Scientist: The target is an ACT domain-containing protein from Planctomycetota, possibly just one domain of it. The site spans several strands, nearby loops and part of a helix, and the binder is a nanobody.

Target sequence: MRIVKQLAVFLENQPGALLRVTEDLAKNSINILALAVSDTVDHAVVRLVVDEPKKATHLLGEAGVLVVENDLVEVNVANDPGQLTRICKTLETIGSNIEYAYGSAPKDGNSLIYLRIKDAESVLEKLKNEDF

Starting nanobody: QVQLQESGGGLVQAGGSLRLSCAASGSSGSFEIMGWYRQAPGKLRELVAAIHLDGSTNYADSVKGRFTISRDNAKNTVYLQMNSLKAEDTAVYYCNAVGEINGQEYLYWGQGTQVTVSS

Folding the sequences together gives this model.
Amino acid sequence: MRIVKQLAVFLENQPGALLRVTEDLAKNSINILALAVSDTVDHAVVRLVVDEPKKATHLLGEAGVLVVENDLVEVNVANDPGQLTRICKTLETIGSNIEYAYGSAPKDGNSLIYLRIKDAESVLEKLKNEDF
Amino acid sequence: QVQLQESGGGLVQAGGSLRLSCAASGSSGSFEIMGWYRQAPGKLRELVAAIHLDGSTNYADSVKGRFTISRDNAKNTVYLQMNSLKAEDTAVYYCNAVGEINGQEYLYWGQGTQVTVSS
């Protein structure tokens, strides 16, 4: 369990906007580890977890794309029933609110779950005291 | 509720300088990014410069070495110092800011200020 960076990318609602971002990342050998899309009235917000967040932020900024970096809690969850429930129960017990969450595809019987929570470092310390 | 107010635009001779300011009001917190875009007639709006809360900056290639972005976090104000101005810098300049409320990112725009560079 660790803190990772999310890139929140602001795209205008125009054809090809997401394609250009993904092409630029691929040309620079930056892997997208997880992705979620939120739609707003005027813009789309694409949430990315990438393997080189500082490089990606710089690259996209040079291309004129607004990027915000946020902290996420990355949790490795065994792909067994009830594992995500245990995490959610622990967060409820410590009084933490999940603002949003998304995951990656399962690999080797595990999934990576990314949690947006207030005071992520404090919450991470409390979660490390639990048996996962 | 958040309002961005640009100032400092105007008419300037080529080779001259201008300083743009943009003050944000109606926010209870700091903005992750503040920045400047510009739009010339018949063109798409383009990034000029952006500055992050940690002080890191991005510049369009066309303005590197001539323009300097800075921010005052206590005043929620962003500045653009524009030196060695050229005719191609003529545009409406828009301030923008990105803030976060309850994990959601919001993008705010100012009304714009005209910058005109005469030859």

Colleague: Numbering runs sequentially along each chain, with no antibody scheme. Every structure and outcome here is a computer prediction, not a measurement. Initially, CDR1 rests on the target's L66 and V68, while CDR3 reaches its F10, R47, E99 and R116. The nanobody's framework Y37 hydrogen-bonds to the target's G64 backbone, and its K64 forms a salt bridge with the target's E62.

Scientist: Each step mutates the working design, the best nanobody so far. What about N58K + V98N? N58 in CDR2 touches the target's G61, and V98 in CDR3 its F10.

Colleague: Predicted affinity falls, and no reliable pose emerges. A polar asparagine may suit the aromatic F10 poorly, though the lysine could also be responsible.

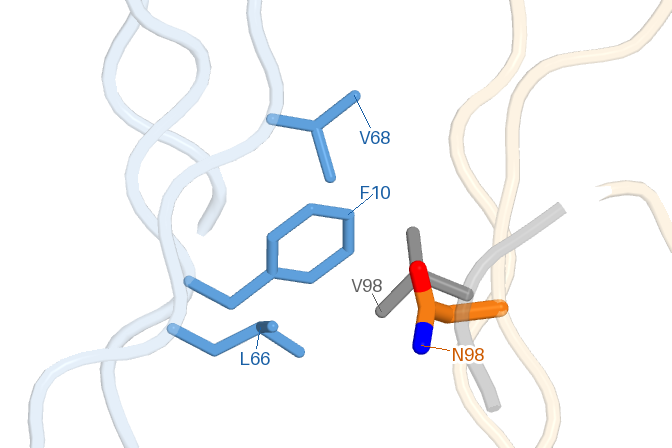
V98N near the target's F10, L66 and V68, with the old side chain gray, the new one orange and target residues blue. Dashes in these pictures mark polar contacts in a single prediction; a bond that most other predictions lack is treated as absent in the text.

Scientist: And N58F + N102D? N58 lies against G61, while N102 in CDR3 grazes the target's E99.

Colleague: The pair is predicted to be harmless but no help, so it isn't kept. F58 rests on the target's G64, D102 brings negative charge near E99, and the binder's K64 loses its salt bridge. Its Q104 gains a hydrogen bond to the target's R47, so gains and losses may cancel.

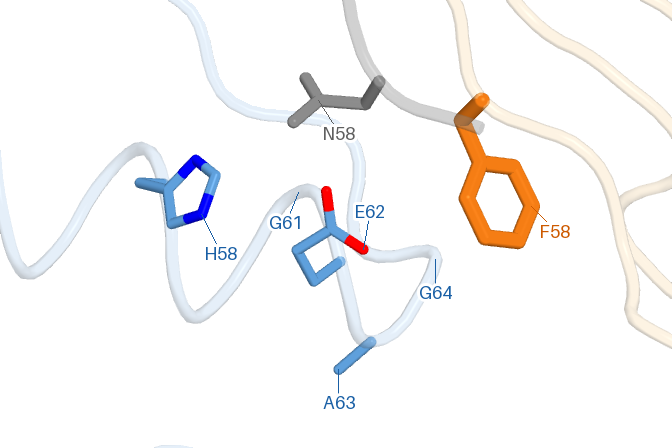
N58F beside the target's G61, E62 and G64.

Scientist: E100S + E105Q changes two CDR3 glutamates. E100 pairs with the target's R116, close to its E99; E105 pairs with its R47 and touches F10.

Colleague: The modelled interaction gets weaker, with no trustworthy pose. Neither replacement can form a salt bridge, which may matter, but their effects can't be separated.

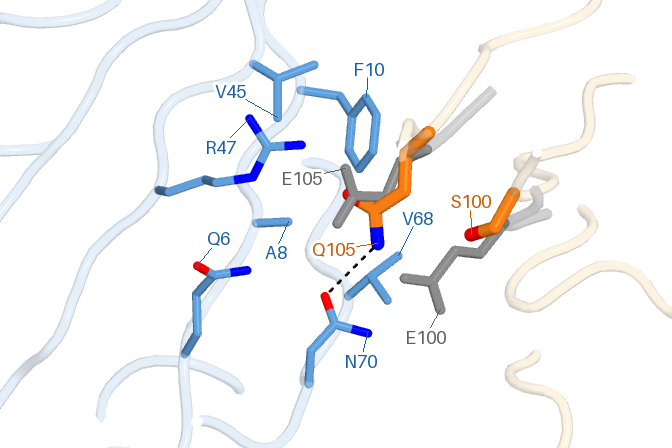
E100S + E105Q with the target's F10, R47 and N70.

Scientist: How does G103L fare? This CDR3 glycine makes a backbone hydrogen bond to the target's E99.

Colleague: Predicted affinity rises, and this becomes the working design. Leucine lies against the target's E99, R116, I117 and K118, probably covering surface that glycine leaves bare: even charged residues have hydrocarbon stems. The binder's Q104 also engages the target's R47 and Y100.

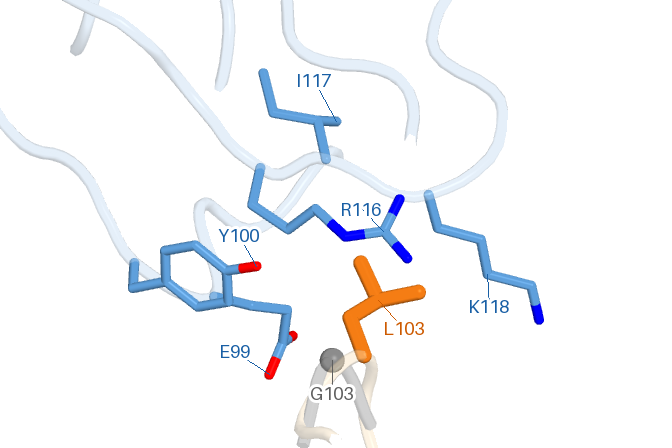
G103L among the target's E99, R116, I117 and K118.

Scientist: In CDR1, I33 sits on the target's L66 and V68. What does I33F do?

Colleague: It is predicted to be very harmful, leaving no dependable pose. The ring is plausibly too bulky here.

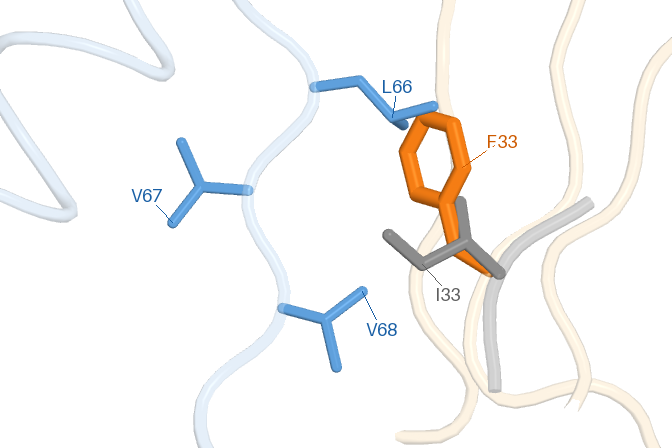
I33F by the target's L66, V67 and V68.

Scientist: What about N102Y + E105M? N102 skims the target's E99, and E105 touches its A8 and F10 while pairing with R47.

Colleague: Predicted affinity drops, and the pose is uncertain. Either the added ring or the lost charge might be responsible.

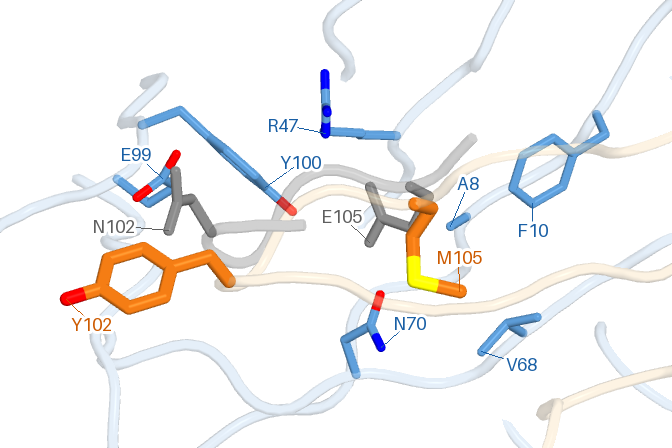
N102Y + E105M near the target's F10, R47 and E99.

Scientist: And E32L + I33L in CDR1? Both old residues touch the target's V68, and I33 also its L66.

Colleague: The modelled interaction gets much stronger, so both mutations carry forward. Both leucines rest on V68, the binder's E100 gains a hydrogen bond to the target's N70, and its L107 reaches L66. Removing a charge beside a hydrophobic patch probably helps, though neither mutation is tested alone.

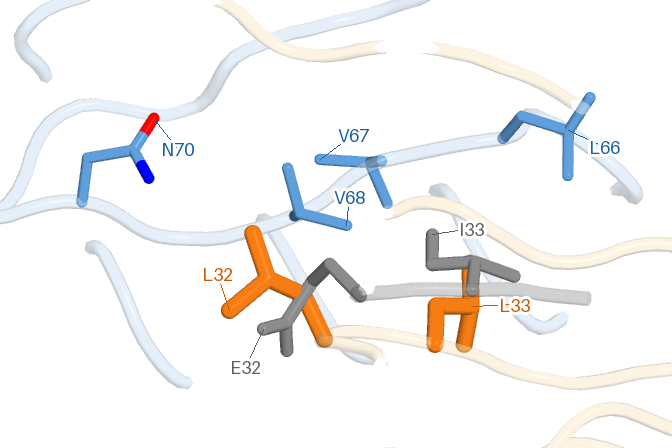
E32L + I33L over the target's L66, V68 and N70.

Scientist: The binder's N58 now hydrogen-bonds to the backbone of the target's H58 and touches G61 and E62. What happens with N58Y?

Colleague: Predicted affinity falls sharply. Tyrosine contacts G61, E62 and G64, but its predecessor's hydrogen bond is gone, as are the polar links of the binder's Y37, K64 and E100. It may nudge the nanobody out of position. Size alone is a doubtful explanation, since phenylalanine is tolerated in the earlier pair.

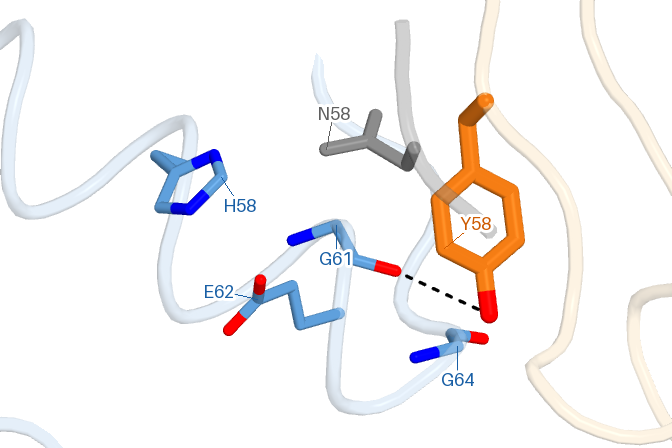
N58Y against the target's H58, G61, E62 and G64.

Scientist: H52 in CDR2 only brushes the target's T57 and V67. What about H52Y?

Colleague: That is predicted to be very harmful. Tyrosine hydrogen-bonds to the V67 backbone, but the binder's L32 leaves V68 and its E105 leaves A8. The new bond may come at the cost of better packing.

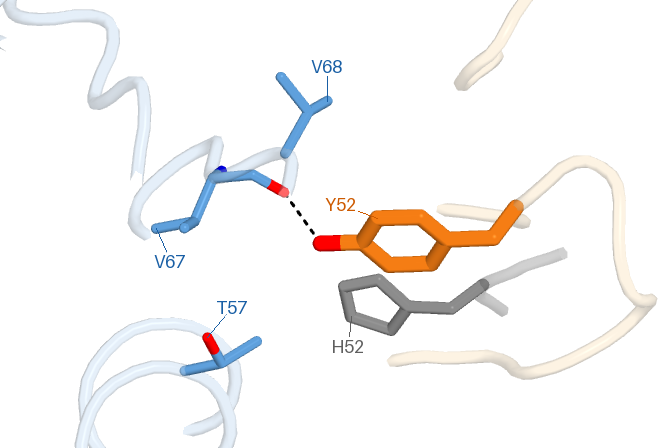
H52Y near the target's T57, V67 and V68.

Scientist: And L32F, where the CDR1 leucine sits on the target's V68?

Colleague: The modelled interaction weakens. Phenylalanine still touches V68, but the binder's E100 loses its bond to N70, perhaps because the ring shifts the neighbouring loop.

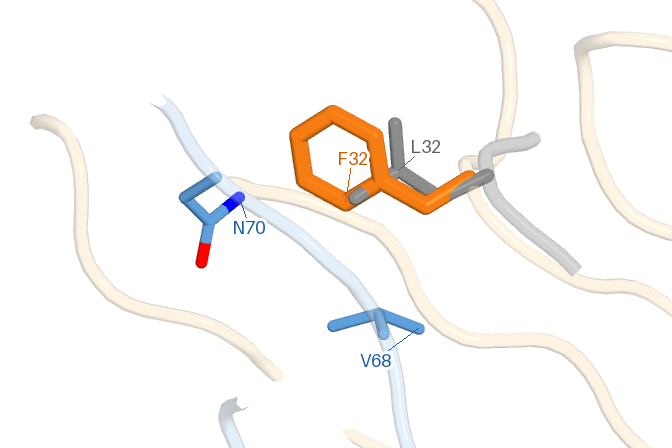
L32F beside the target's V68 and N70.

Scientist: Its neighbour L33 also rests on V68. How does L33G do?

Colleague: Predicted affinity drops steeply. Glycine hardly reaches V68, the binder's Y37 loses both G64 and L66, and its E100 loses N70, despite new contacts elsewhere. Together with the phenylalanine result, this suggests position 33 needs a medium-sized side chain.

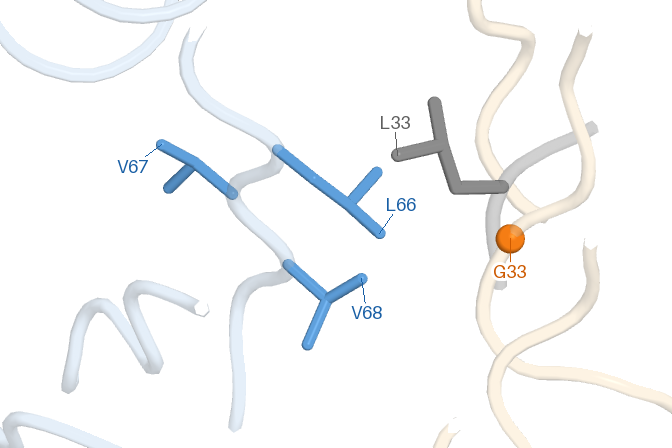
L33G by the target's L66, V67 and V68.

Scientist: What about N58Y + Q104Y? N58 bonds to the target's H58 backbone, and Q104 in CDR3 lightly touches its R47 and Y100.

Colleague: The modelled interaction gets far weaker. Y104 meets the target's Y100 and hydrogen-bonds to its E99 backbone, but the same polar links vanish as with N58Y alone. That mutation likely accounts for the decline.

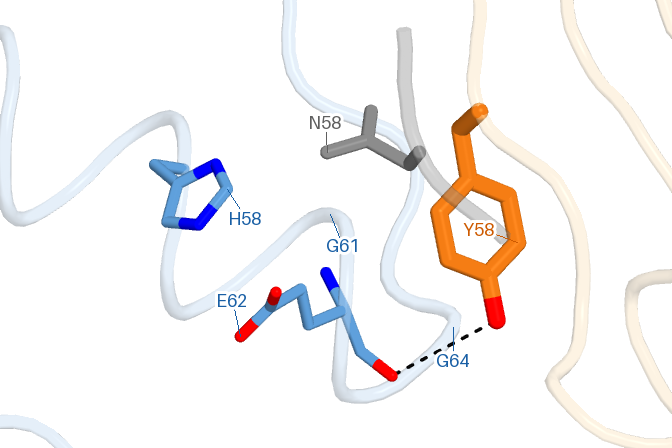
N58Y with the target's H58, G61, E62 and G64.

Scientist: N96, at the base of CDR3, makes slight contact with the target's L66. What does N96L do?

Colleague: Predicted affinity stays about level, and the working design stands. Leucine settles against L66, but the binder's Y37 loses its hydrogen bond to G64, possibly an even trade.

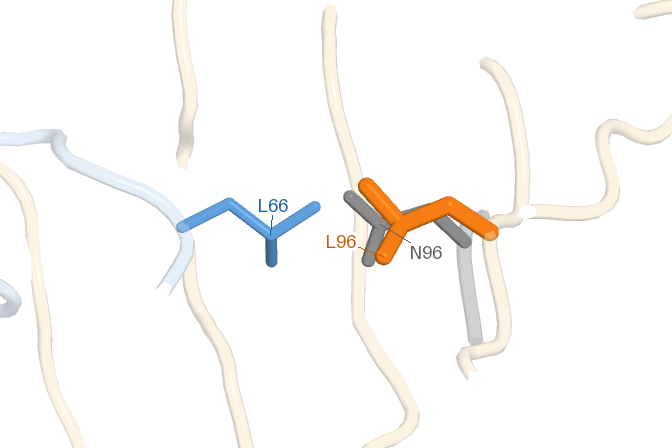
N96L next to the target's L66.

Scientist: And V98I + E105N in CDR3? V98 touches the target's F10 and V68; E105 touches A8 and F10 and pairs with R47.

Colleague: The pair is predicted to be helpful and joins the working design. Isoleucine adds L66 to its contacts, plausibly filling the hydrophobic patch better. N105 keeps only F10, while the binder's Q104 engages the target's R47 and Y100. Neither mutation earns sole credit, but the R47 salt bridge looks dispensable here.

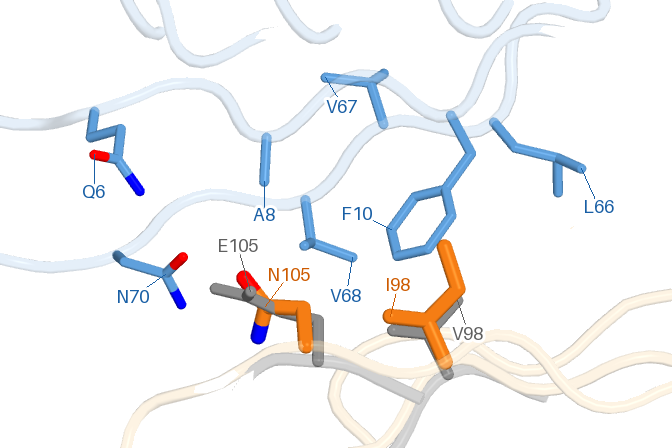
V98I + E105N around the target's F10, L66 and V68.

Scientist: What about I98L + Q104E? I98 spans the target's F10, L66 and V68, while Q104 bonds to its R47 and touches its Y100.

Colleague: Predicted affinity falls a long way, without a credible pose. Leucine's different branching may fit poorly, or the target's E99 may repel the glutamate.

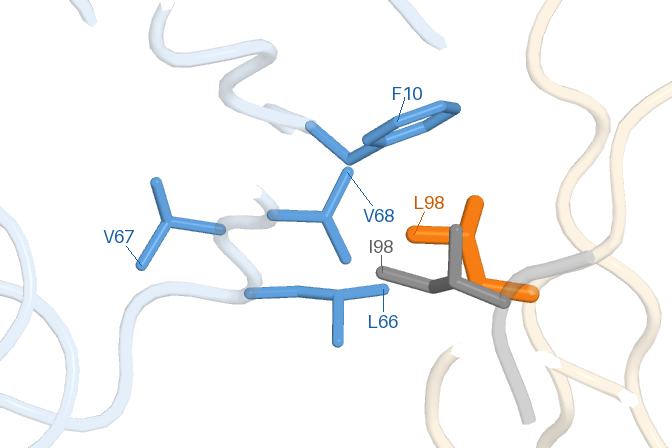
I98L by the target's F10, L66 and V68.

Scientist: And L33F + L103F? L33 lies on the target's V68, and L103 on its E99, R116, I117 and K118.

Colleague: The modelled interaction gets much weaker, and no pose is convincing. Phenylalanine at 33 is already predicted to be harmful alone, so this says little about position 103.

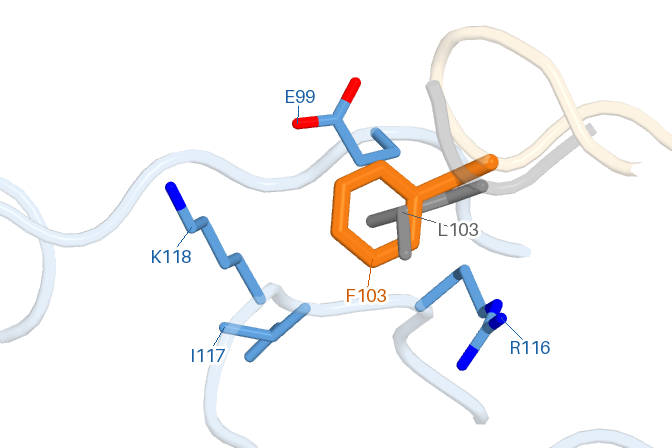
L103F among the target's E99, R116, I117 and K118.

Scientist: How about Y106W + L107A in CDR3? Y106 grazes the target's F10, and L107 covers F10 and L66.

Colleague: Together they are predicted to be very harmful. Tryptophan still only grazes F10, and alanine scarcely reaches F10 or L66. Losing leucine's hydrophobic cover is the likelier cause.

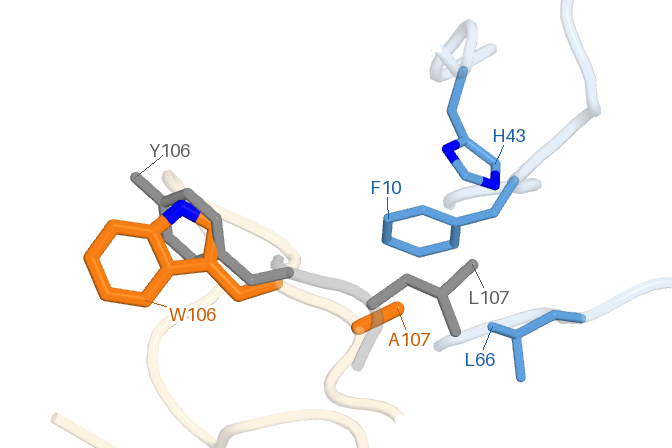
Y106W + L107A near the target's F10, H43 and L66.

Scientist: And Y59F + L107E? Y59 in CDR2 makes a backbone hydrogen bond to the target's E62, and L107 rests on F10 and L66.

Colleague: Predicted affinity plunges, with no reliable pose. Phenylalanine could keep a backbone bond, so suspicion falls on placing a charge against the hydrophobic patch.

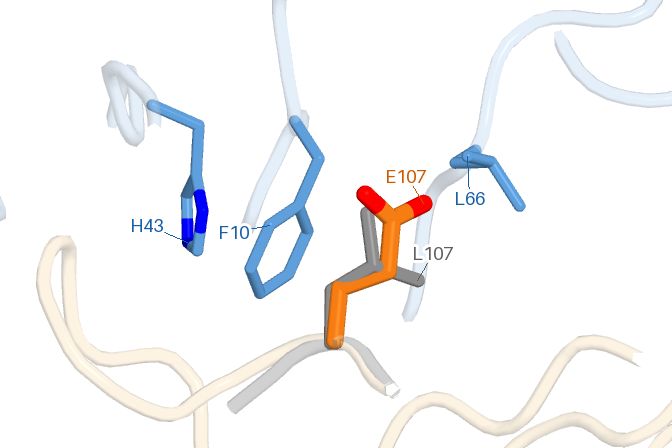
L107E laid onto the earlier design's pose, with the target's F10, H43 and L66.

Scientist: Which design comes out best overall?

Colleague: The one carrying E32L + I33L + V98I + G103L + E105N. Its predicted affinity is far above the start's, and its interface is modelled with confidence.

Final nanobody: QVQLQESGGGLVQAGGSLRLSCAASGSSGSFLLMGWYRQAPGKLRELVAAIHLDGSTNYADSVKGRFTISRDNAKNTVYLQMNSLKAEDTAVYYCNAIGEINLQNYLYWGQGTQVTVSS

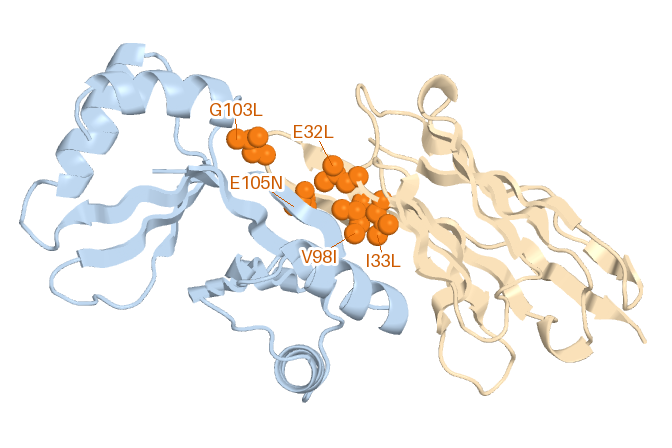
The whole final complex, target pale blue and binder pale orange, with side chains that differ from the start as orange spheres.

Scientist: So what does this target want from a binder?

Colleague: The predictions favor medium-sized aliphatic side chains over its F10, L66 and V68: leucine at binder positions 32, 33 and 107, and isoleucine at 98. Another leucine at 103 covers the stretch from the target's R116 to K118. The clearest evidence, from single mutations, concerns 32, 33 and 103.

Around that core, the favored design keeps polar partners. Binder E100 meets the target's R116 and N70, Q104 its R47, and Y37 its G64 backbone, while N58, Y59 and K64 gather at its E62.

The predictions argue against phenylalanine at binder positions 32 or 33, glycine at 33, and tyrosine at 52 or 58. Less certainly, they disfavor shrinking or charging 107. A new contact seems worth little when it dislodges those around it.